# Substitutions in a minibinder against a GCN5-related N-acetyltransferase

Target, a GCN5-related N-acetyltransferase from Terriglobia: MRLEPLSIAAAPALLAMMRLMQIDDPWSVPFDEARALAAVELMLRNPNFGLAWFLEHDGRHIGYIVLSWDYSLEYGGRNAWVDEFFIFSEFRGKGFGAQALELFEQEALAAGATAIHLGVNPGNPAEHLYRRSGFVGHQRYLMTKFLS

Starting minibinder, 93 residues: SSSSSSASSSERAEFEQDLLELLEAASKSDSPGLRDVAKIKRSDVESGSYPSSKALISGLGTVLSALLDPGGDAEKIRRLFRKAEESAEKIDS

Structure prediction before any mutation:
């Protein structure tokens, strides 16, 4: 497996996978395709917001992973979020998730990140993957206030 | 649905007919992912909720590249994809 960087021309392809992700792991807000496409295109033009890769295996894009950059005094500077992480159901349970996280970690380390974060809902089977990959759970709640 | 001239309406109707033929074939695939994308995109066509024909076709092309194996109905699905791709080009040209 390798991470293939997305070009702006690939934004519709990423969006198609994001729609499929909504079946298994829906966003906390309604998925609006036009708004999502615009957000993806803006991120791809501005790598300071984040990075996106296809998960490439045997000449196929079997999923995607998205890095969102963050800066935290608590974690000593630059850190990264696994903002989006999707593998087609046909390729799950085959170790590709662990390979993708390892490659993501290498990208974050190369860019000087000191920590990697993600959110996972209680009961989501992916939690087992994240713990095996070295993620440690917190006793904190993630809380969101919408400003618009 | 989008507003259009009679020429634009005819081209859009041709694309949507070609697309629905493709989605019907994909809905019968052995791939759960192809069946799921067929359901989603049929709903988008019926409601008029998609950004453009070019974006829709590009997204479908990626899913087909990932999930379509040789054999079965793969040749039929690829042929239907090329047909829908061609009619999409008429709208955006």
């Amino acid at each position: 497996m390798r991470l293939e960087p997305l070009s702006i021309a690939a934004a519709p392809a990423l969006l198609a996978m994001m729609r499929l992700m909504q079946i298994d792991d829906p966003w906390s807000v309604p998925f609006d395709e036009a708004r999502a496409l615009a957000a993806v295109e803006l991120m791809l033009r501005n790598p300071n917001f984040g990075l996106a890769w296809f998960l490439e295996h045997d000449g196929r894009h079997i999923g995607y992973i998205v890095l969102s950059w963050d800066y935290s005094l608590e974690y000593g500077g630059r850190n990264a979020w696994v903002d989006e992480f999707f593998i087609f159901s046909e390729f799950r349970g085959k170790g590709f998730g662990a390979q993708a996280l390892e490659l993501f970690e290498q990208e974050a380390l190369a860019a000087g990140a000191t920590a990697i974060h993600l959110g996972v809902n209680p009961g989501n089977p992916a939690e087992h993957l994240y713990r095996r990959s070295g993620f440690v759970g917190h006793q904190r709640y993630l809380m969101t206030k919408f400003l618009s | 649905s989008s507003s259009s001239s009679s020429a634009s309406s005819s081209e859009r109707a041709e694309f949507e007919q070609d697309l629905l033929e493709l989605l019907e074939a994909a809905s019968k695939s052995d791939s759960p992912g192809l069946r799921d994308v067929a359901k989603i995109k049929r709903s988008d066509v019926e409601s008029g909720s998609y950004p453009s024909s070019k974006a829709l076709i590009s997204g479908l092309g990626t899913v087909l590249s990932a999930l379509l194996d040789p054999g079965g109905d793969a040749e039929k699905i690829r042929r239907l994809f090329r047909k829908a791709e061609e009619s999409a080009e008429k709208i955006d040209s």

The binder meets the target mainly through helices 2 and 3 and their neighboring loops. At the start of helix 2, binder S31, P32 and G33 gather around target E90. Further along, binder D36 and I40 rest against target I23, while binder K41 and D44 form salt bridges with target E33 and R19, respectively. Helix 3 runs from target P12 and A13 to F88, and binder D69, just beyond it, pairs with target R60.

All structures and binding outcomes here come from prediction, not measurement. Each candidate is made from the running best, initially the starting design, and compared with it.

## A66L + D69N

With A66L + D69N, the candidate is expected to be a much weaker binder. Binder A66 originally lies against target F88 and makes a backbone hydrogen bond to target R60, the salt-bridge partner of binder D69. The candidate cannot be placed reliably, so crowding by leucine and loss of the charge are only possible causes.

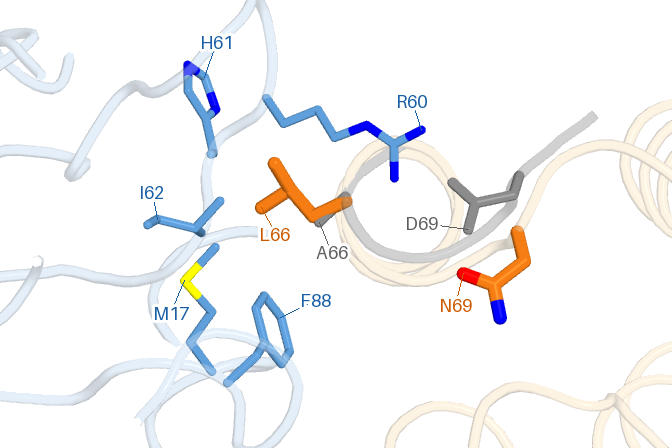
A66L + D69N is overlaid on the earlier pose near target R60, H61 and F88, with old side chains gray, new ones orange and target residues blue. Dashes in these pictures mark polar contacts in a single prediction; the text follows the consensus of the predictions, so the two can differ.

## P51A

P51A leaves predicted binding essentially unchanged and is not kept. Proline in this binder loop rests on target E33, whereas alanine only grazes target E33 and L37. The proline contact appears to contribute little.

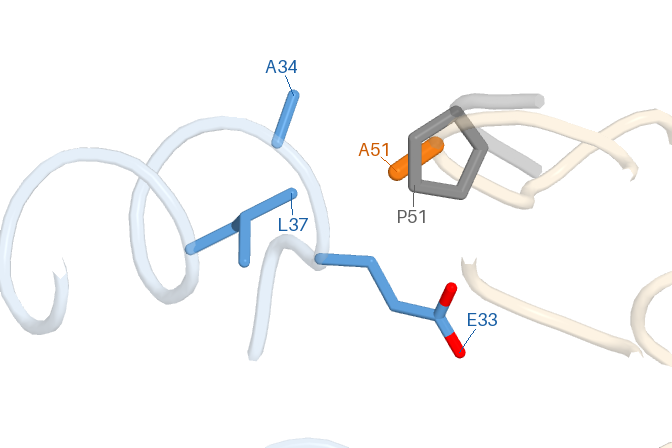
P51A is shown beside target E33, A34 and L37.

## A66W + D69Q

The calculation strongly disfavors A66W + D69Q. No dependable bound arrangement emerges to replace the original contacts with target F88 and R60. Tryptophan may be too large for the space alanine occupies, and neutral glutamine cannot form a salt bridge, but the two effects are not separated.

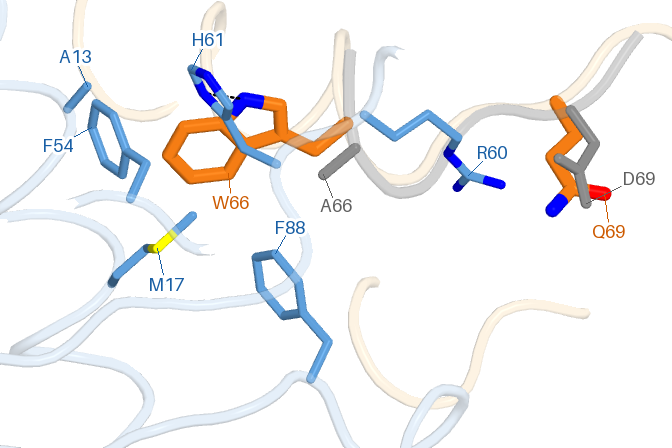
A66W + D69Q appears with target M17, F54, R60 and F88.

## V37P + L67V

V37P + L67V is expected to give a far weaker binder. In the running best, binder V37 brushes target L20, and binder L67 lies against target F88 and E90. The candidate's position on the target is uncertain. Proline could disrupt helix 2, and the shorter valine could fall short of target F88.

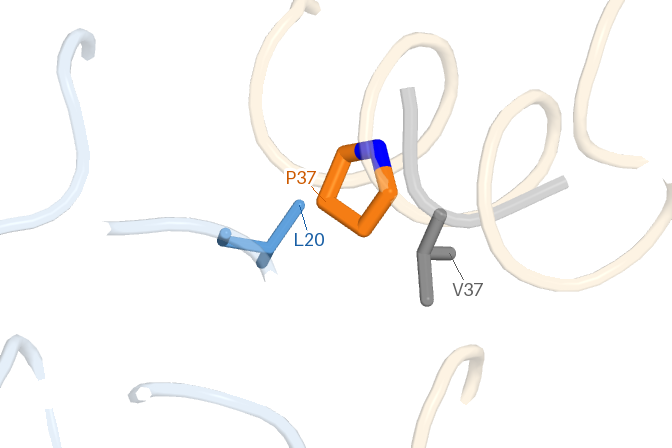
V37P is superimposed on the earlier pose beside target L20.

## P32F + I40T

The P32F + I40T candidate is heavily disfavored by the calculation. Binder P32 ordinarily contacts target E90, and binder I40 sits against target R19 and I23. Without a trustworthy model of the new complex, the cause remains tentative: phenylalanine may fit poorly at the start of the helix, or threonine may offer too little nonpolar surface.

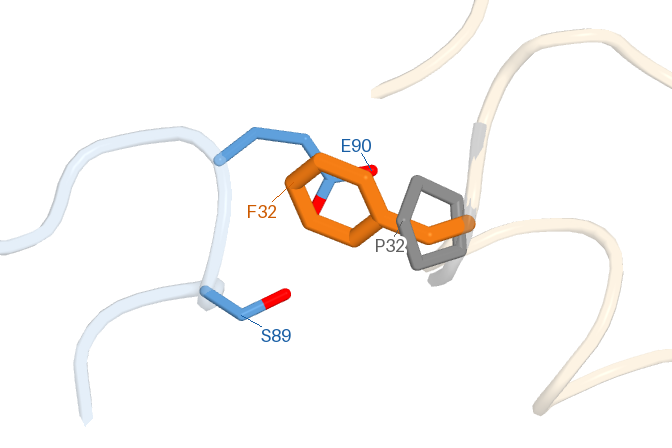
P32F is laid onto the earlier pose next to target S89 and E90.

## I40S + L67I

A much weaker binder is expected from I40S + L67I. The substitutions affect two separate target patches, R19 with I23 and F88 with E90, and no reliable binding mode is found. Serine gives up most of isoleucine's hydrophobic surface, while isoleucine at binder position 67 branches closer to the backbone than leucine. Either could spoil the fit.

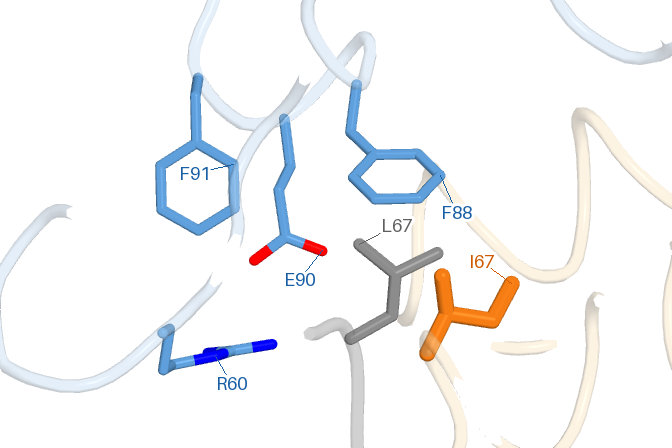
L67I is drawn with target R60, F88, E90 and F91.

## P51R + A55V

P51R + A55V is neither favored nor disfavored, so the running best stands. Binder R51 only skims target E33, where proline made fuller contact, and binder position 55 trades target P12 for target L37. Binder K41 also no longer lies near the similarly charged target R19. These gains and losses may cancel.

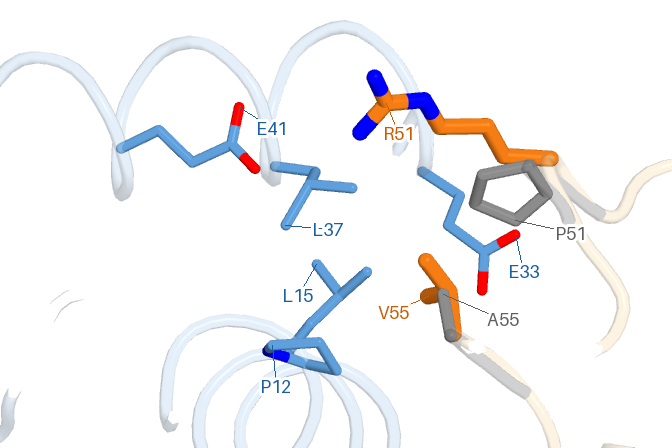
P51R + A55V is shown among target P12, L15, E33 and L37.

## A66E + L67M

The calculation disfavors A66E + L67M by a wide margin. Both original binder residues contact target F88, and the candidate has no convincing placement. Glutamate could in principle pair with target R60, but a larger, charged group beside an aromatic ring may be costly. Flexible methionine may also fit less well than leucine.

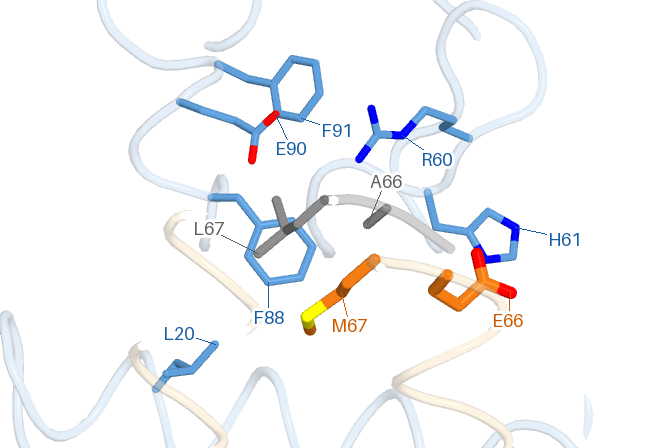
A66E + L67M appears alongside target R60, F88, E90 and F91.

## P51L + A55I

The candidate carrying P51L + A55I is expected to be a stronger binder and becomes the running best. Binder L51 keeps the contact with target E33 and extends it to target A34 and L37, while binder I55 meets target P12, as alanine did. Broader nonpolar contact is a plausible explanation, although neither substitution is tested alone.

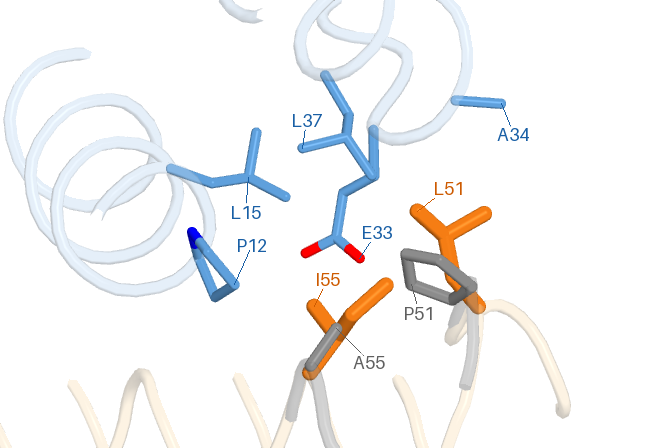
P51L + A55I is shown with target P12, E33, A34 and L37.

## I40W + I55F

I40W + I55F is expected to make a weaker binder and is dropped. Binder I40 touches target R19, L20 and I23 at this stage, but tryptophan retains only R19. Binder F55 spreads beyond target P12 to A11, L15 and L37, and binder V37 gains contact with target L20. The loss at position 40 may outweigh these additions, or the aromatic rings may simply fit poorly.

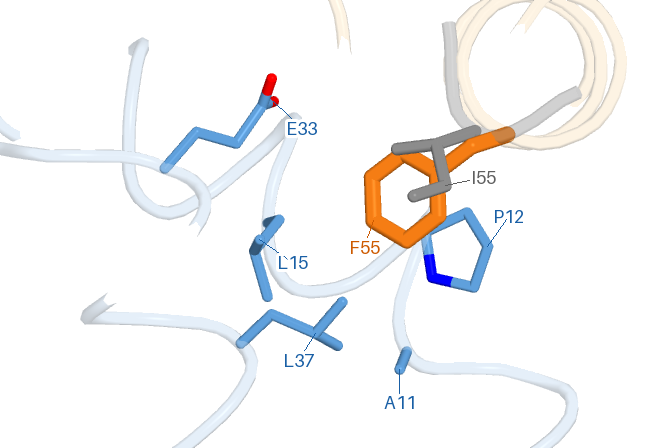
I55F is drawn among target A11, P12, L15 and L37.

## L67P

On its own, L67P is strongly disfavored by the calculation. Binder L67 rests against target F88 and E90, and with proline there the complex cannot be modelled with confidence. Proline shortens the side chain and removes a backbone hydrogen-bond donor, so it probably harms both the packing and the end of helix 3.

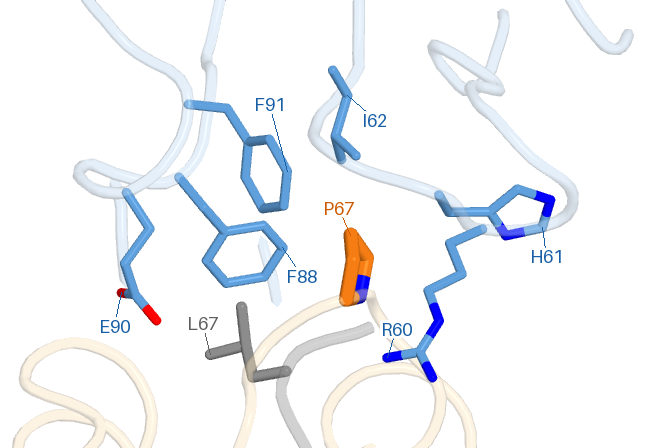
L67P appears near target R60, F88, E90 and F91.

## G33S

The calculation favors G33S, which is carried forward. Glycine offers only a backbone hydrogen bond to target E90. Serine preserves it and adds side-chain hydrogen bonds to target S89 and E90, while binder V37 settles against target L20. The gain belongs to this one substitution, probably because a small hydroxyl group suits this polar patch.

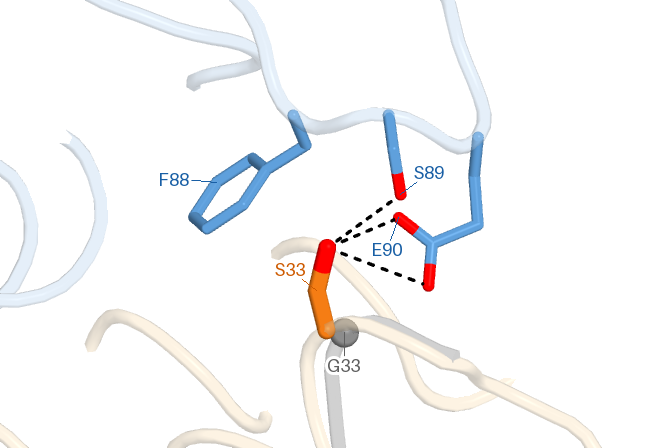
G33S is shown beside target F88, S89 and E90.

## L51I

With L51I, the candidate is expected to bind about as well as the running best, and leucine stays. Binder L51 now contacts target E33 and A34, and isoleucine reaches target L37 as well. The added contact brings no evident benefit, suggesting that either aliphatic shape serves in this loop.

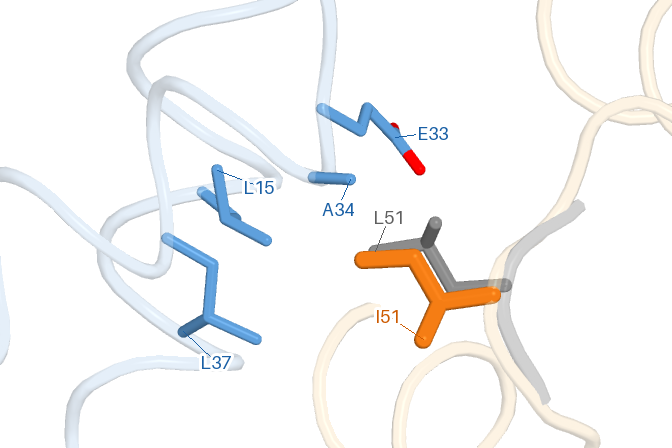
L51I is drawn with target L15, E33, A34 and L37.

## S58I + S65A

A stronger binder is expected from S58I + S65A, and both substitutions enter the running best. Binder S58 makes only glancing contact with target P12 and A13, whereas isoleucine lies firmly against both. Binder position 65 remains at the fringe of target R60. The new hydrophobic contact is the visible change, but alanine's preference for helices could also contribute.

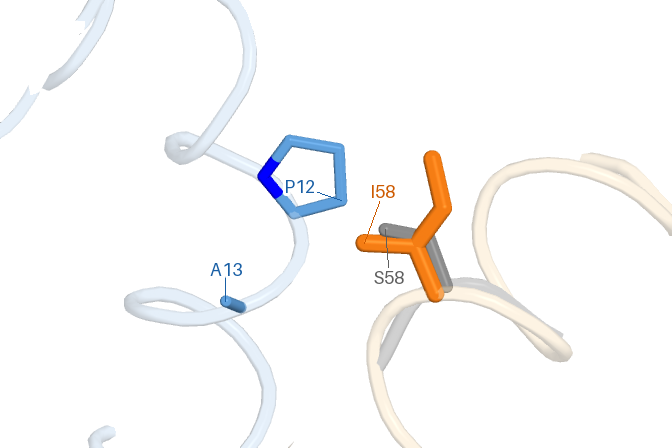
S58I appears next to target P12 and A13.

## V37L + T62A

V37L + T62A is favored by the calculation and is retained. Binder position 37 still contacts target L20, and binder position 62 still contacts target A13. Elsewhere, binder I58 loses target A13 and binder L67 loses target E90, so the contacts do not explain the gain. One possibility is that helices accommodate leucine and alanine better than the beta-branched residues they replace.

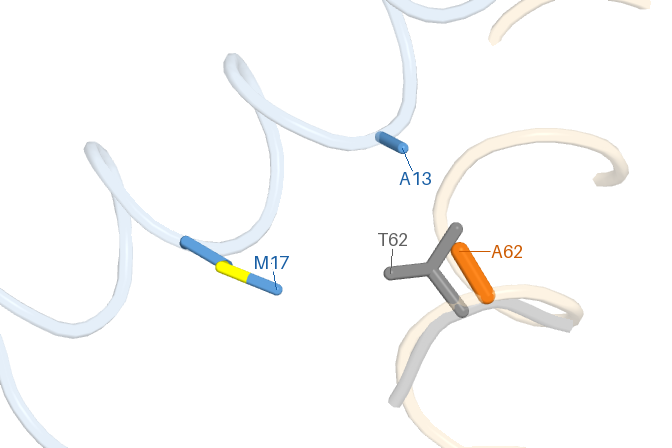
T62A is shown with target A13 and M17.

## S33D + L67P

The S33D + L67P candidate is expected to be a far weaker binder. Binder D33 keeps the contact with target F88 and the hydrogen bonds to target S89, but it loses those to target E90 and puts a negative charge beside that glutamate. Binder position 67 shifts from target F88 to E90, and binder P32 loses its E90 contact. Charge repulsion is plausible, although L67P is already very damaging alone.

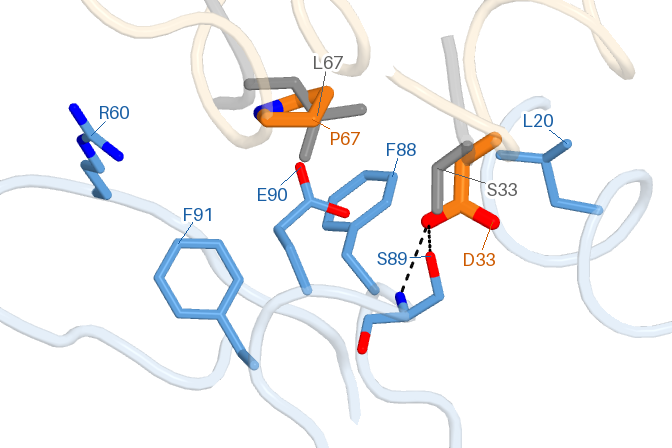
S33D + L67P is drawn around target F88, S89, E90 and F91.

## D69R

D69R makes no appreciable difference to predicted binding and is not adopted. The salt bridge to target R60 disappears, and the new arginine finds no consistent partner. Binder A65 gains a backbone hydrogen bond to target R60, which may compensate. This tolerance suggests that position 66 was the greater problem in the candidates with D69N and D69Q, though those were built on an earlier design.

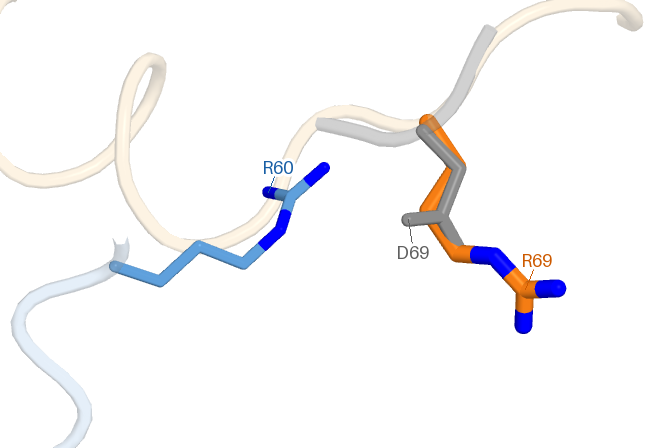
D69R appears with target R60.

## L56V + L67P

The calculation strongly disfavors L56V + L67P. Binder L56 has no persistent contact with the target, binder L67 lies against target F88, and the candidate's bound position is unresolved. The proline could account for the result, as its earlier effect suggests, which leaves the effect of L56V unknown.

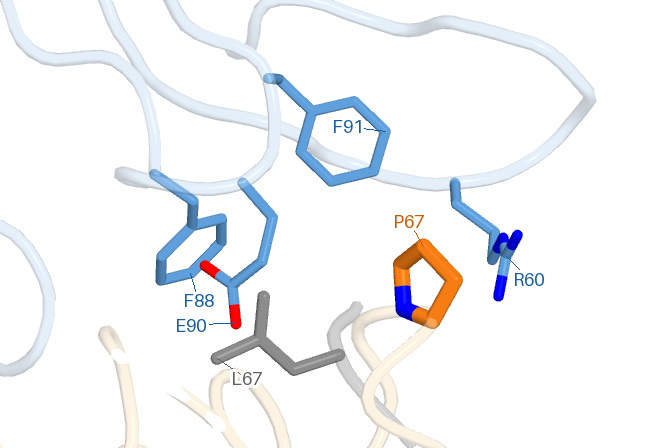
L67P is shown beside target R60, F88, E90 and F91.

## G33S + V37L + P51L + A55I + S58I + T62A + S65A

The best design overall combines these seven substitutions. It is expected to be a much stronger binder than the starting design, and its interface is modelled with confidence.

Final sequence: SSSSSSASSSERAEFEQDLLELLEAASKSDSPSLRDLAKIKRSDVESGSYLSSKILIIGLGAVLAALLDPGGDAEKIRRLFRKAEESAEKIDS

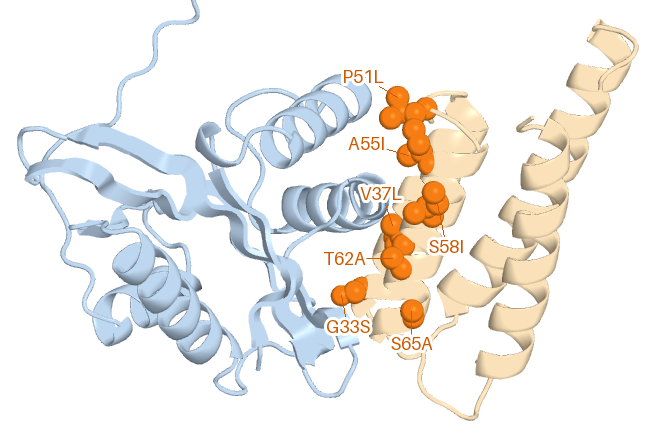
The whole final complex shows the target in pale blue and the binder in pale orange, with side chains that differ from the start as orange spheres.

The predictions favor a binder that pairs a small polar anchor with extended aliphatic contact. At the start of helix 2, serine at binder position 33 hydrogen-bonds to target S89 and E90, supported by binder S31 and P32. Further along, binder L37 and I40 cover target L20, R19 and I23. Binder K41 and D44 retain their salt bridges, although no substitution tests them.

Around target P12, A13, A34 and L37, the favored designs carry medium-sized aliphatic side chains: leucine or isoleucine at binder position 51 and isoleucine at 55 and 58, with a small alanine at 62. In the final model, binder I55 contacts target L37 and binder I58 covers target P12. At target F88, the preferred arrangement remains binder V63, a small A66 and leucine at 67, while the charge at binder position 69 appears dispensable.

The clearest thing to avoid is proline at binder position 67. The predictions also disfavor candidates with larger residues at 66, other replacements at 67, small polar residues or tryptophan at 40, phenylalanine at 32 or 55, proline at 37, or aspartate at 33. Each of these occurs only alongside another substitution, so its individual cost is uncertain.